A tryptophan on a loop of the DUF4440 domain-containing protein was the most distinctive residue of the site addressed here by a 64-residue helical minibinder. The changes in binding described below, like the structures, were predicted by computation and not observed in experiments.

Target sequence: MDDTSEHAEFHDLLDRWAAAIVANDADAIASFAEPDWVIVGPEGGPSRLSDFLAVVRSGELTHSEMTFEILDVRRFGDIALVLAHGTNKGEWQGEPFSADEWVSEAFVRRADGWRCVQSALTPNYAAATPPTAR

Starting binder sequence: SEEEEKRFLIRLWLDLRELDHELAREGSEEARRLRREAIEGKREVRDYMERRGYNTEPFRLLFQ

Computed backbone of the complex, before any changes:
């Protein structure tokens, strides 16, 4: 599989995962991740899939837009490392937010497709103005 | 009310985050000092929400 085909595959995967997140559909969101998925960012220690799904199910956290641009895909057998530029918008208990960030995702290949096991996020400080910030 | 307080704290935290990110792009000593204050303010808001028993899990998910 050439780089163009792999970029297209993971672009489609991330677009579908983003669509599940914007639908605020916890079951759909979960289908893209391993049960032991973790996410780490600059503001604290790791959160687990169950933590994320809980705030989605409760309605405390919602997303209304989410977009990824694939910067690189590196595959090592049944592991894929994906680097992307991501932007999103949503609400936290009704308060609007936006984010512009560098995203690192690690995927494992399973019989039914790729599943994310780990995500890391850092802010994109080079952005002059966050998209749709208020 | 509790709901109004939560939304105020969330908005304050989000505003401090924007200031933190904006100041990170500047190189002056004053910008670095103000940035440290913004980061400390974010921590104080989080700590207060935890003491009130408010859910702070979105801090780790929303803006990591």
């Amino acid at each position: 599989m050439d780089d163009t085909s792999e970029h297209a595959e993971f672009h489609d995967l991330l677009d579908r995962w983003a669509a599940a997140i914007v639908a605020n559909d916890a079951d759909a969101i979960a289908s893209f991740a391993e049960p032991d998925w973790v996410i780490v960012g600059p503001e604290g220690g790791p959160s687990r899939l169950s933590d994320f799904l809980a705030v989605v199910r409760s309605g405390e956290l919602t997303h209304s837009e989410m977009t990824f641009e694939i910067l690189d895909v590196r595959r090592f057998g049944d592991i894929a490392l994906v680097l992307a530029h991501g932007t999103n918008k949503g609400e936290w208990q009704g308060e609007p937010f936006s984010a512009d960030e560098w995203v690192s995702e690690a995927f494992v290949r399973r019989a039914d497709g790729w599943r994310c096991v780990q995500s890391a996020l850092t802010p994109n400080y080079a952005a002059a103005t966050p998209p749709t910030a208020r | 009310s509790e709901e109004e307080e939560k939304r105020f704290l969330i908005r304050l935290w989000l505003d401090l985050r924007e200031l933190d990110h904006e100041l990170a792009r500047e190189g002056s000593e004053e910008a670095r000092r103000l940035r440290r204050e913004a980061i400390e303010g974010k921590r104080e808001v989080r700590d207060y929400m935890e003491r009130r028993g408010y859910n702070t899990e979105p801090f780790r998910l929303l803006f990591q």

Initially, that tryptophan, W92, touched binder residues I10, P58, F59 and L62. The binder's first helix also reached target E95, F97 and Y125, its second met target E43, and its third lay against target S47, F52 and V55. Each design was compared with the parent sequence, meaning the best one up to that point. All substitutions were in the binder.

## Design 1: L61→R and L62→M

Binder L61, in the third helix, had rested against target S47 and F52, and L62, in the tail, against target W92 and F97. The change seemed to do nothing to predicted binding, and neither substitution was kept. R61 touched target I39 and F52, while M62 retained only target F97. Their long side chains may have supplied similar nonpolar surface.

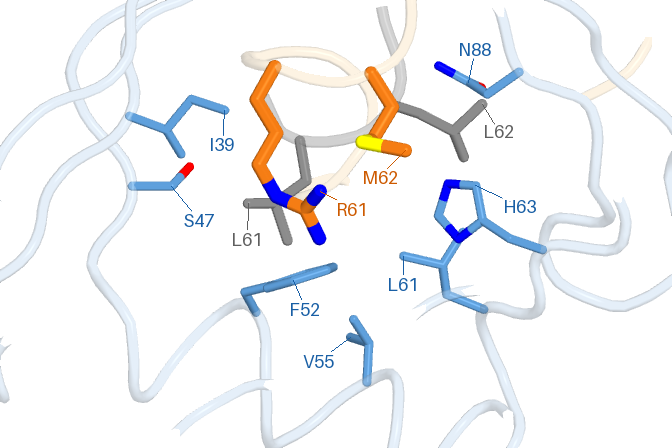
L61→R and L62→M near target I39, S47 and F52, with old side chains gray, new ones orange and target residues blue. Throughout, dashed lines are the polar contacts of just the one model drawn; the text goes by what most predictions agree on, which may be fewer bonds.

## Design 2: E18→R and F63→V

Neither E18, in the first helix, nor F63, in the tail, had touched the target consistently. Predicted binding after the substitutions was about the same, so the parent sequence stood. R18 likewise found no lasting partner, and the contact V63 made with target G41 and P42 apparently added little.

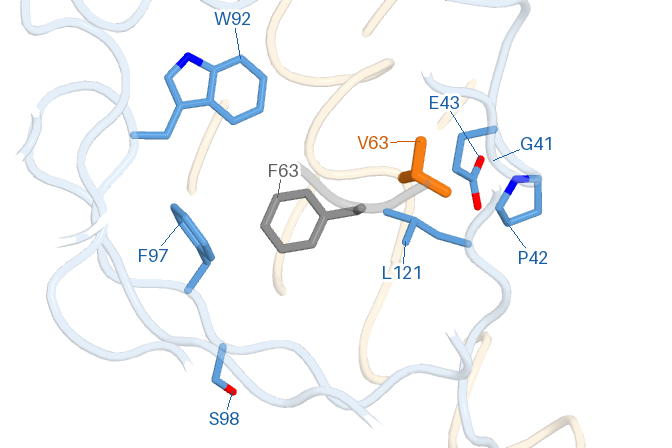
F63→V with target G41, P42 and F97.

## Design 3: E18→Y and Q64→E

Binder E18 had lacked a regular partner, whereas the terminal Q64 had lain against target P42. Upon substitution, the complex was predicted to form less readily, and the pair was dropped. The binder could not be placed reliably, leaving its contacts unknown. Added negative charge near target E43 was one possible cause.

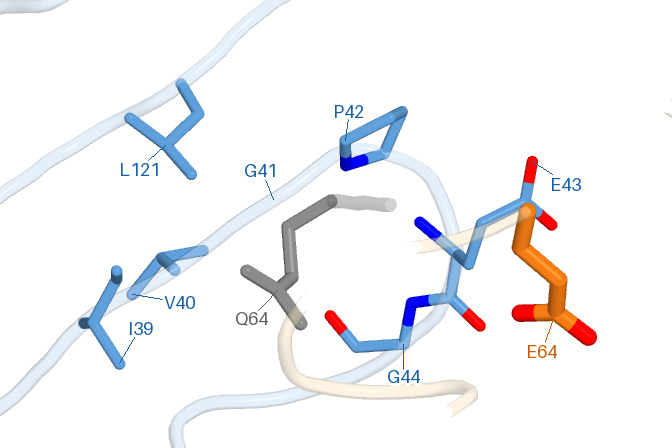
Q64→E near target P42 and E43, with the variant superimposed on the parent's pose.

## Design 4: R7→W, A24→Q and F59→Y

In the first helix, R7 had formed a salt bridge with target E95 and A24 had touched target Y125; in the third, F59 had met target W92. The variant's predicted affinity came out far behind that of the parent sequence, which was retained. No dependable binding geometry emerged. Tryptophan cannot form a salt bridge, but any of the substitutions could have been responsible.

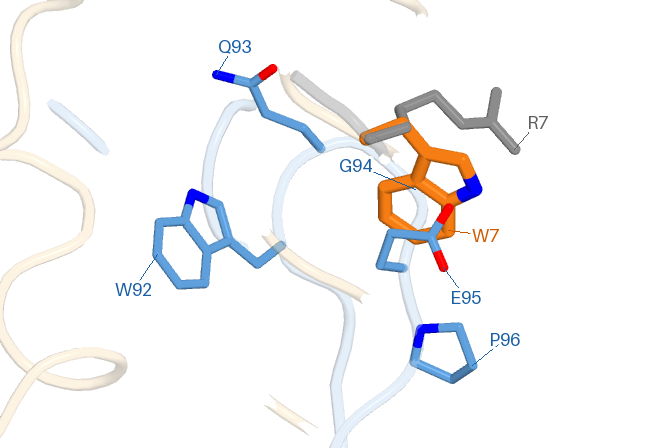
R7→W near target W92 and E95, with the variant overlaid on the parent's pose.

## Design 5: R11→K and R60→S

Binder R11 had paired with target E95 and hydrogen-bonded to the target P96 backbone. R60, in the third helix, had bonded to target S47 and the backbone of G45 and P46. The change seemed to make no difference in the model and was not kept. K11 touched target E95 without the salt bridge, while S60 still bonded to target G45 and S47. New packing of binder F63 against target P42 and P123 may have offset the losses.

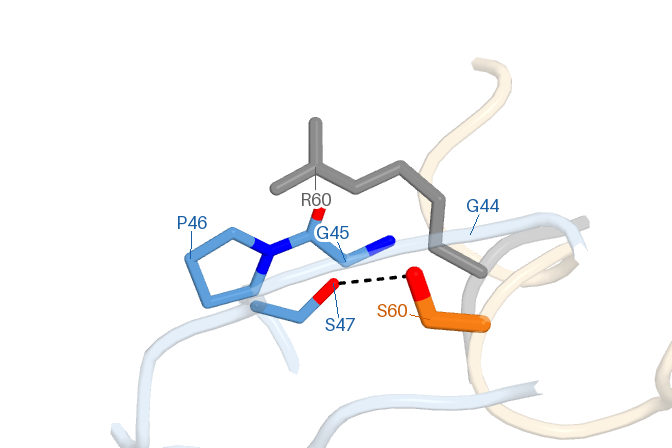
R60→S beside target G44, G45, P46 and S47.

## Design 6: I10→A, K42→N and F63→Y

Binder I10 had nestled against target W92, Q93 and E95, and K42, in the second helix, had formed a salt bridge with target E43. Binder F63 had no stable partner. Computed binding afterwards was far weaker, and the design was discarded. Its placement was uncertain, but losing nonpolar bulk or a charge pair could each have contributed, as could the new tyrosine.

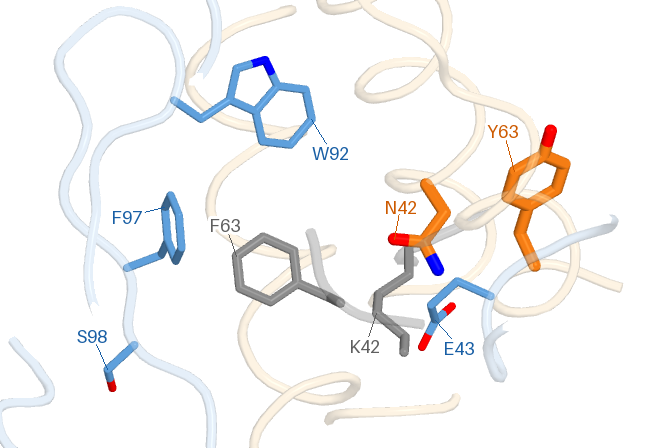
F63→Y and K42→N with target E43, W92 and F97, the variant being superimposed on the parent's pose.

## Design 7: R60→K and Q64→I

Binder R60 had hydrogen-bonded to target G45, P46 and S47, and Q64 had touched target P42. Upon substitution, the modelled complex formed more readily, and this design became the parent sequence. K60 simply lay against target G44. I64 reached target I39 and F52 and made a backbone hydrogen bond to target N88, while binder F63 settled against target V40, G41 and P42. Hydrophobic packing by the tail plausibly outweighed the lost hydrogen bonds, although neither substitution was tested alone.

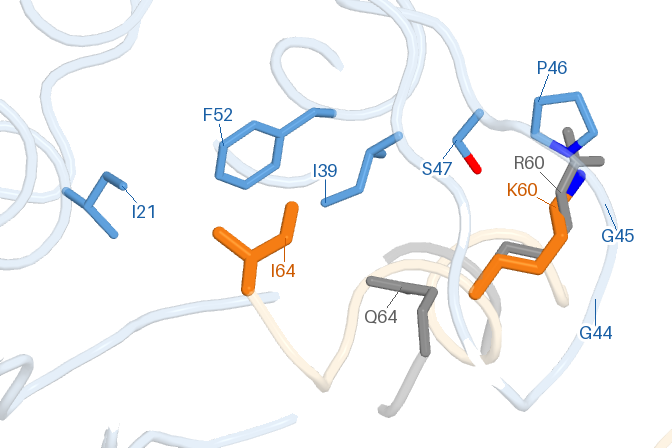
Q64→I and R60→K near target I39, G44 and F52, with the previous binder overlaid on the new pose.

## Design 8: R7→K and F63→G

In the new parent sequence, R7 had only grazed target Q93 and E95, whereas F63 had contacted target I39 through P42, E101 and L121. The variant came out about even in predicted affinity and was not adopted. K7 formed a salt bridge with target E95 and bonded to the target Q93 backbone, while G63 made little contact. Either these effects cancelled or the ring had contributed less than its contacts suggested.

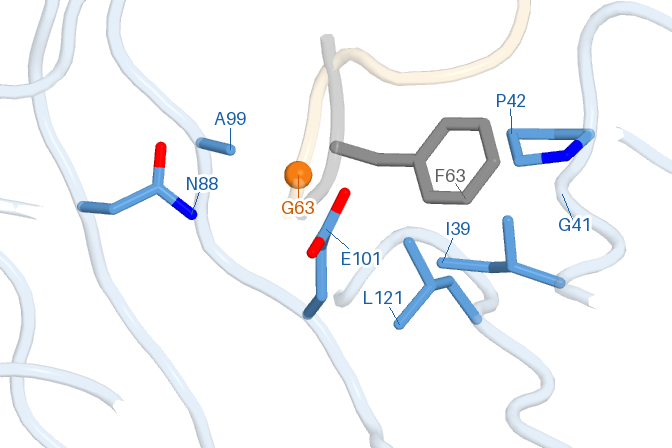
F63→G among target I39, P42, E101 and L121.

## Design 9: F59→R and F63→N

Binder F59 had leaned on target W92, and F63 on the target surface around P42 and L121. The change seemed to hurt predicted binding severely and was rejected. R59 lost target W92 and merely brushed target E43, and N63 kept only target P42. Because the ring at position 63 had just proved dispensable alongside R7→K, lost aromatic packing at position 59 was the likelier cause.

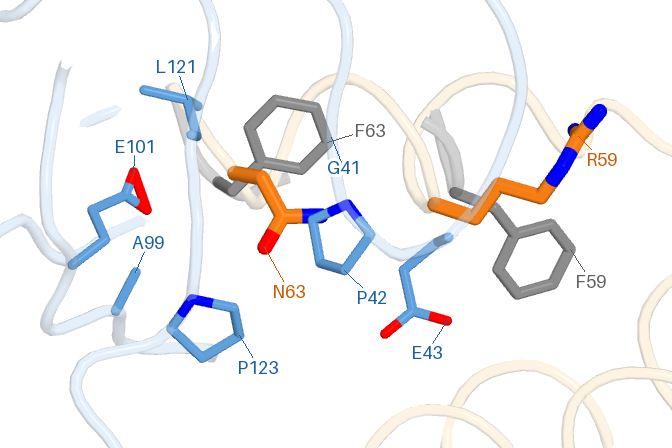
F63→N and F59→R with target P42, E43 and L121.

## Design 10: L14→I, P58→G and L61→Y

L14, in the first helix, had touched target E95 and F97. In the third, P58 had met target V55 and W92, and L61 had met target S47 and F52. Predicted binding after the substitutions was stronger, and all three were carried forward. I14 and G58 made less contact than their predecessors, but Y61 hydrogen-bonded to target S47 and spread across target F52, V55 and L61. A ring bearing a hydroxyl probably suited this hydrophobic patch with its polar edge, though its effect was not isolated.

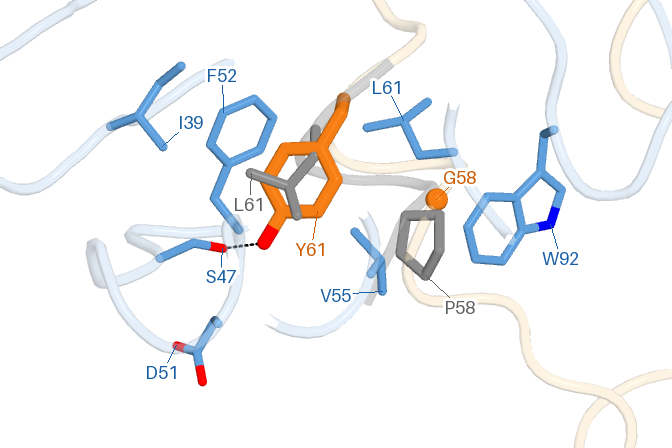
L61→Y and P58→G with target S47, F52, V55 and W92.

## Design 11: I14→T and F63→T

Binder I14 had contacted target E95, and F63 had covered target G41, P42, E43 and L121. With both threonines, the complex was expected to form less readily, so the parent sequence remained. T14 scarcely reached target P96, and binder R11 lost its hold on that residue. T63 touched target L121 and hydrogen-bonded to target E101, which perhaps failed to compensate for a looser first helix.

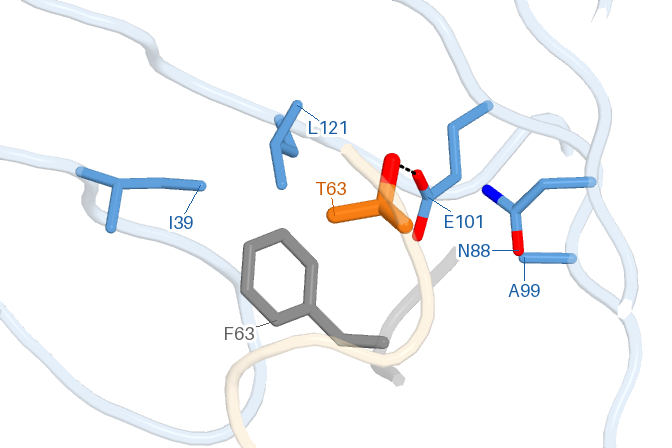
F63→T near target E101 and L121, with the previous binder superimposed on the new pose.

## Design 12: I10→R and F59→Y

Binder I10 and F59 had both packed against target W92, with I10 also touching target Q93 and E95. The variant fell far behind the parent sequence in computed affinity and was set aside. Both new residues kept those partners, and R10 added a hydrogen bond to target Q93, although binder R11 lost target P96. The contacts did not readily explain so large a decline; burying polar groups beside the tryptophan may have been costly.

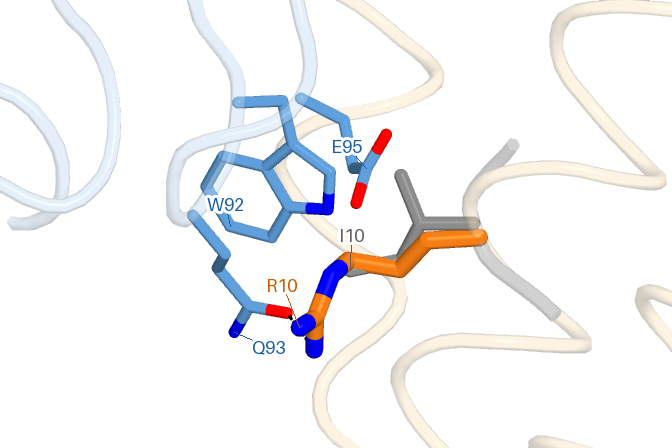
I10→R beside target W92, Q93 and E95.

## Design 13: L62→G, F63→G and I64→Q

In the tail, L62 had rested on target F97 and F63 on target G41 through E43 and L121, while I64 by then only skimmed target N88, E101 and L121. The change seemed to leave predicted binding as it was and was not retained. The glycines made only faint contacts, and Q64 lay against target L121. Large tail side chains were apparently not essential in this background.

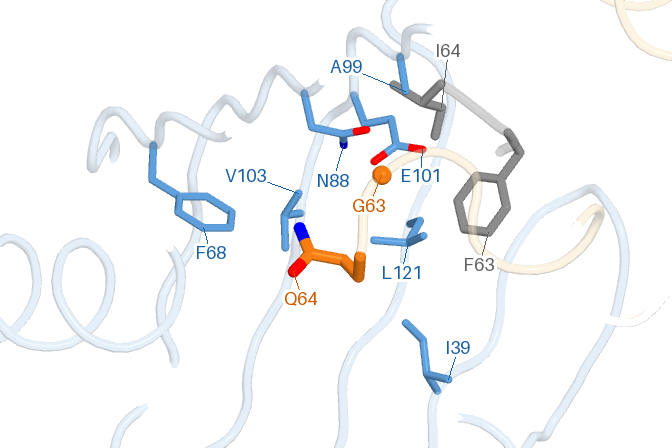
I64→Q and F63→G near target N88, E101 and L121, with the previous binder overlaid on the new pose.

## Design 14: K42→H and F63→K

Binder K42 had formed a salt bridge with target E43, and F63 had touched that glutamate along with target G41, P42 and L121. Modelled binding afterwards was weaker, leaving the parent sequence in place. H42 hardly reached target E43, although binder R46 took over the salt bridge, and K63 lay against target E101 and L121. The rearranged charge pairing, or a charge placed beside leucine, might have accounted for the decline.

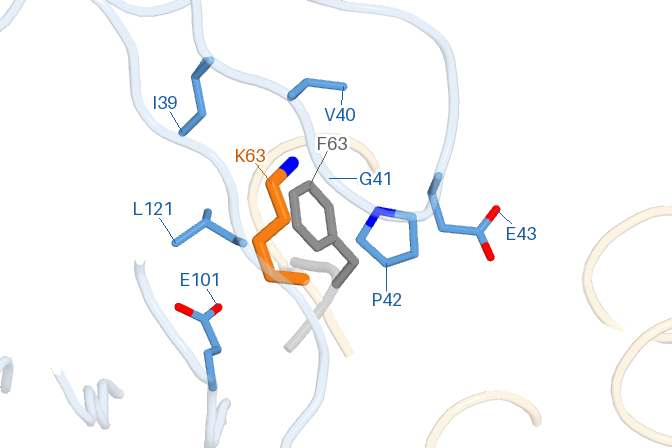
F63→K with target P42, E43, E101 and L121.

## Design 15: K6→R and F63→G

K6, in the first helix, had made only glancing contact with target Q93, and F63 had lain on target G41 through E43 and L121. Upon substitution, the complex was predicted to form more readily, making this the new parent sequence. R6 packed against target Q93 and hydrogen-bonded to it, while G63 made minimal contact. Since F63→G had appeared in two neutral designs, arginine's longer reach was the more plausible source of the gain, though the backgrounds differed.

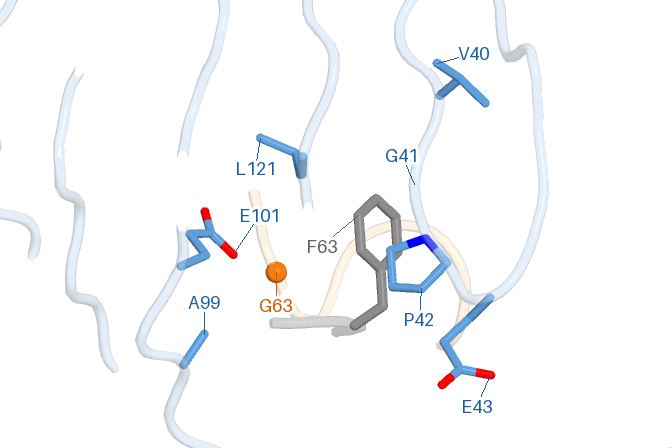
F63→G with target G41, P42, E43 and L121.

## Design 16: R7→K and E57→I

Binder R7 had formed a salt bridge with target E95, and E57, in the third helix, had touched target V55. The variant's predicted affinity came out behind, and the parent sequence was kept. K7 touched target E95 without the salt bridge, and I57 met target W92 instead of V55. Lysine had been tolerated at position 7 in design 8, which pointed tentatively to E57→I.

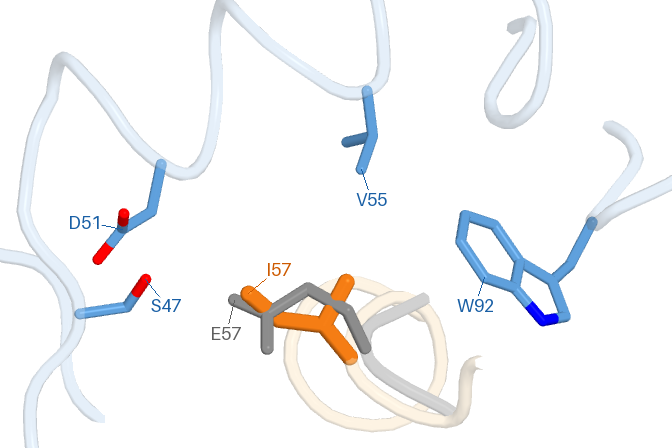
E57→I with target D51, V55 and W92.

## Design 17: R7→K and L62→I

Binder R7 had paired with target E95, and L62 had rested on target F97. The change seemed to have no effect on predicted binding and was not adopted. I62 preserved the contact with target F97, and K7 again lacked the salt bridge. That bridge therefore appeared dispensable, further implicating E57→I in design 16.

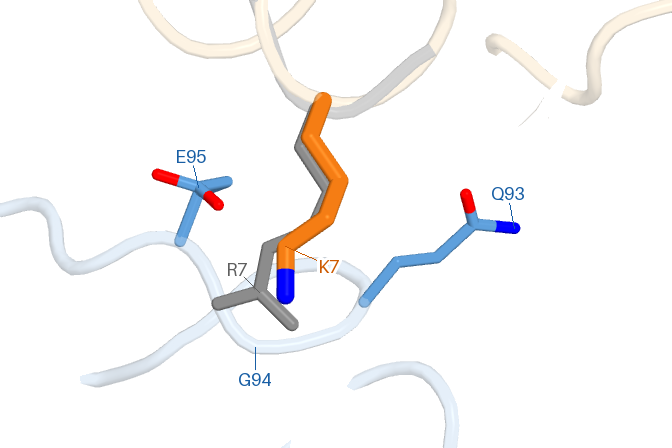
R7→K beside target Q93, G94 and E95.

## The final design and the target's preferences

Design 15 was the best overall, with a confidently modelled interface and far better predicted binding than the starting binder. It carried K6→R, L14→I, P58→G, R60→K, L61→Y, F63→G and Q64→I.

Final binder sequence: SEEEERRFLIRLWIDLRELDHELAREGSEEARRLRREAIEGKREVRDYMERRGYNTEGFKYLGI

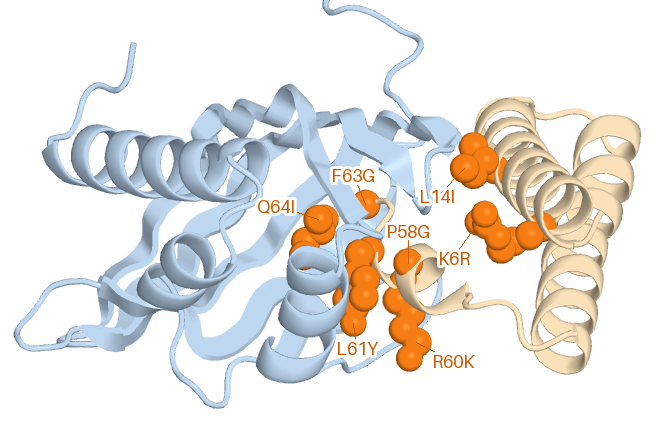
The whole final complex, with the target pale blue, the binder pale orange and side chains that differ from the start as orange spheres.

The predictions favored nonpolar side chains against target W92, supplied by binder I10 and F59. Every design that altered either fared far worse, although each carried more than one substitution. They also favored, always as parts of combined changes, tyrosine at binder position 61 against target S47 and F52, arginine at 6 beside target Q93, and isoleucine at 64 near target W37, I39 and F52, though the last appeared replaceable.

Around this core, basic binder residues R7, R11, K42 and R46 met the acidic target residues E95 and E43, while binder H21, A24 and R25 lay against target Y125. Binder positions 60 and 62 accepted varied side chains, and position 63 needed none.

On these predictions, the main things to avoid were a small or charged residue at binder position 10 and added polarity at 59. Weaker evidence argued against replacing binder K42, and against tryptophan at 7, isoleucine at 57, polar side chains at 63 and an acidic residue at 64.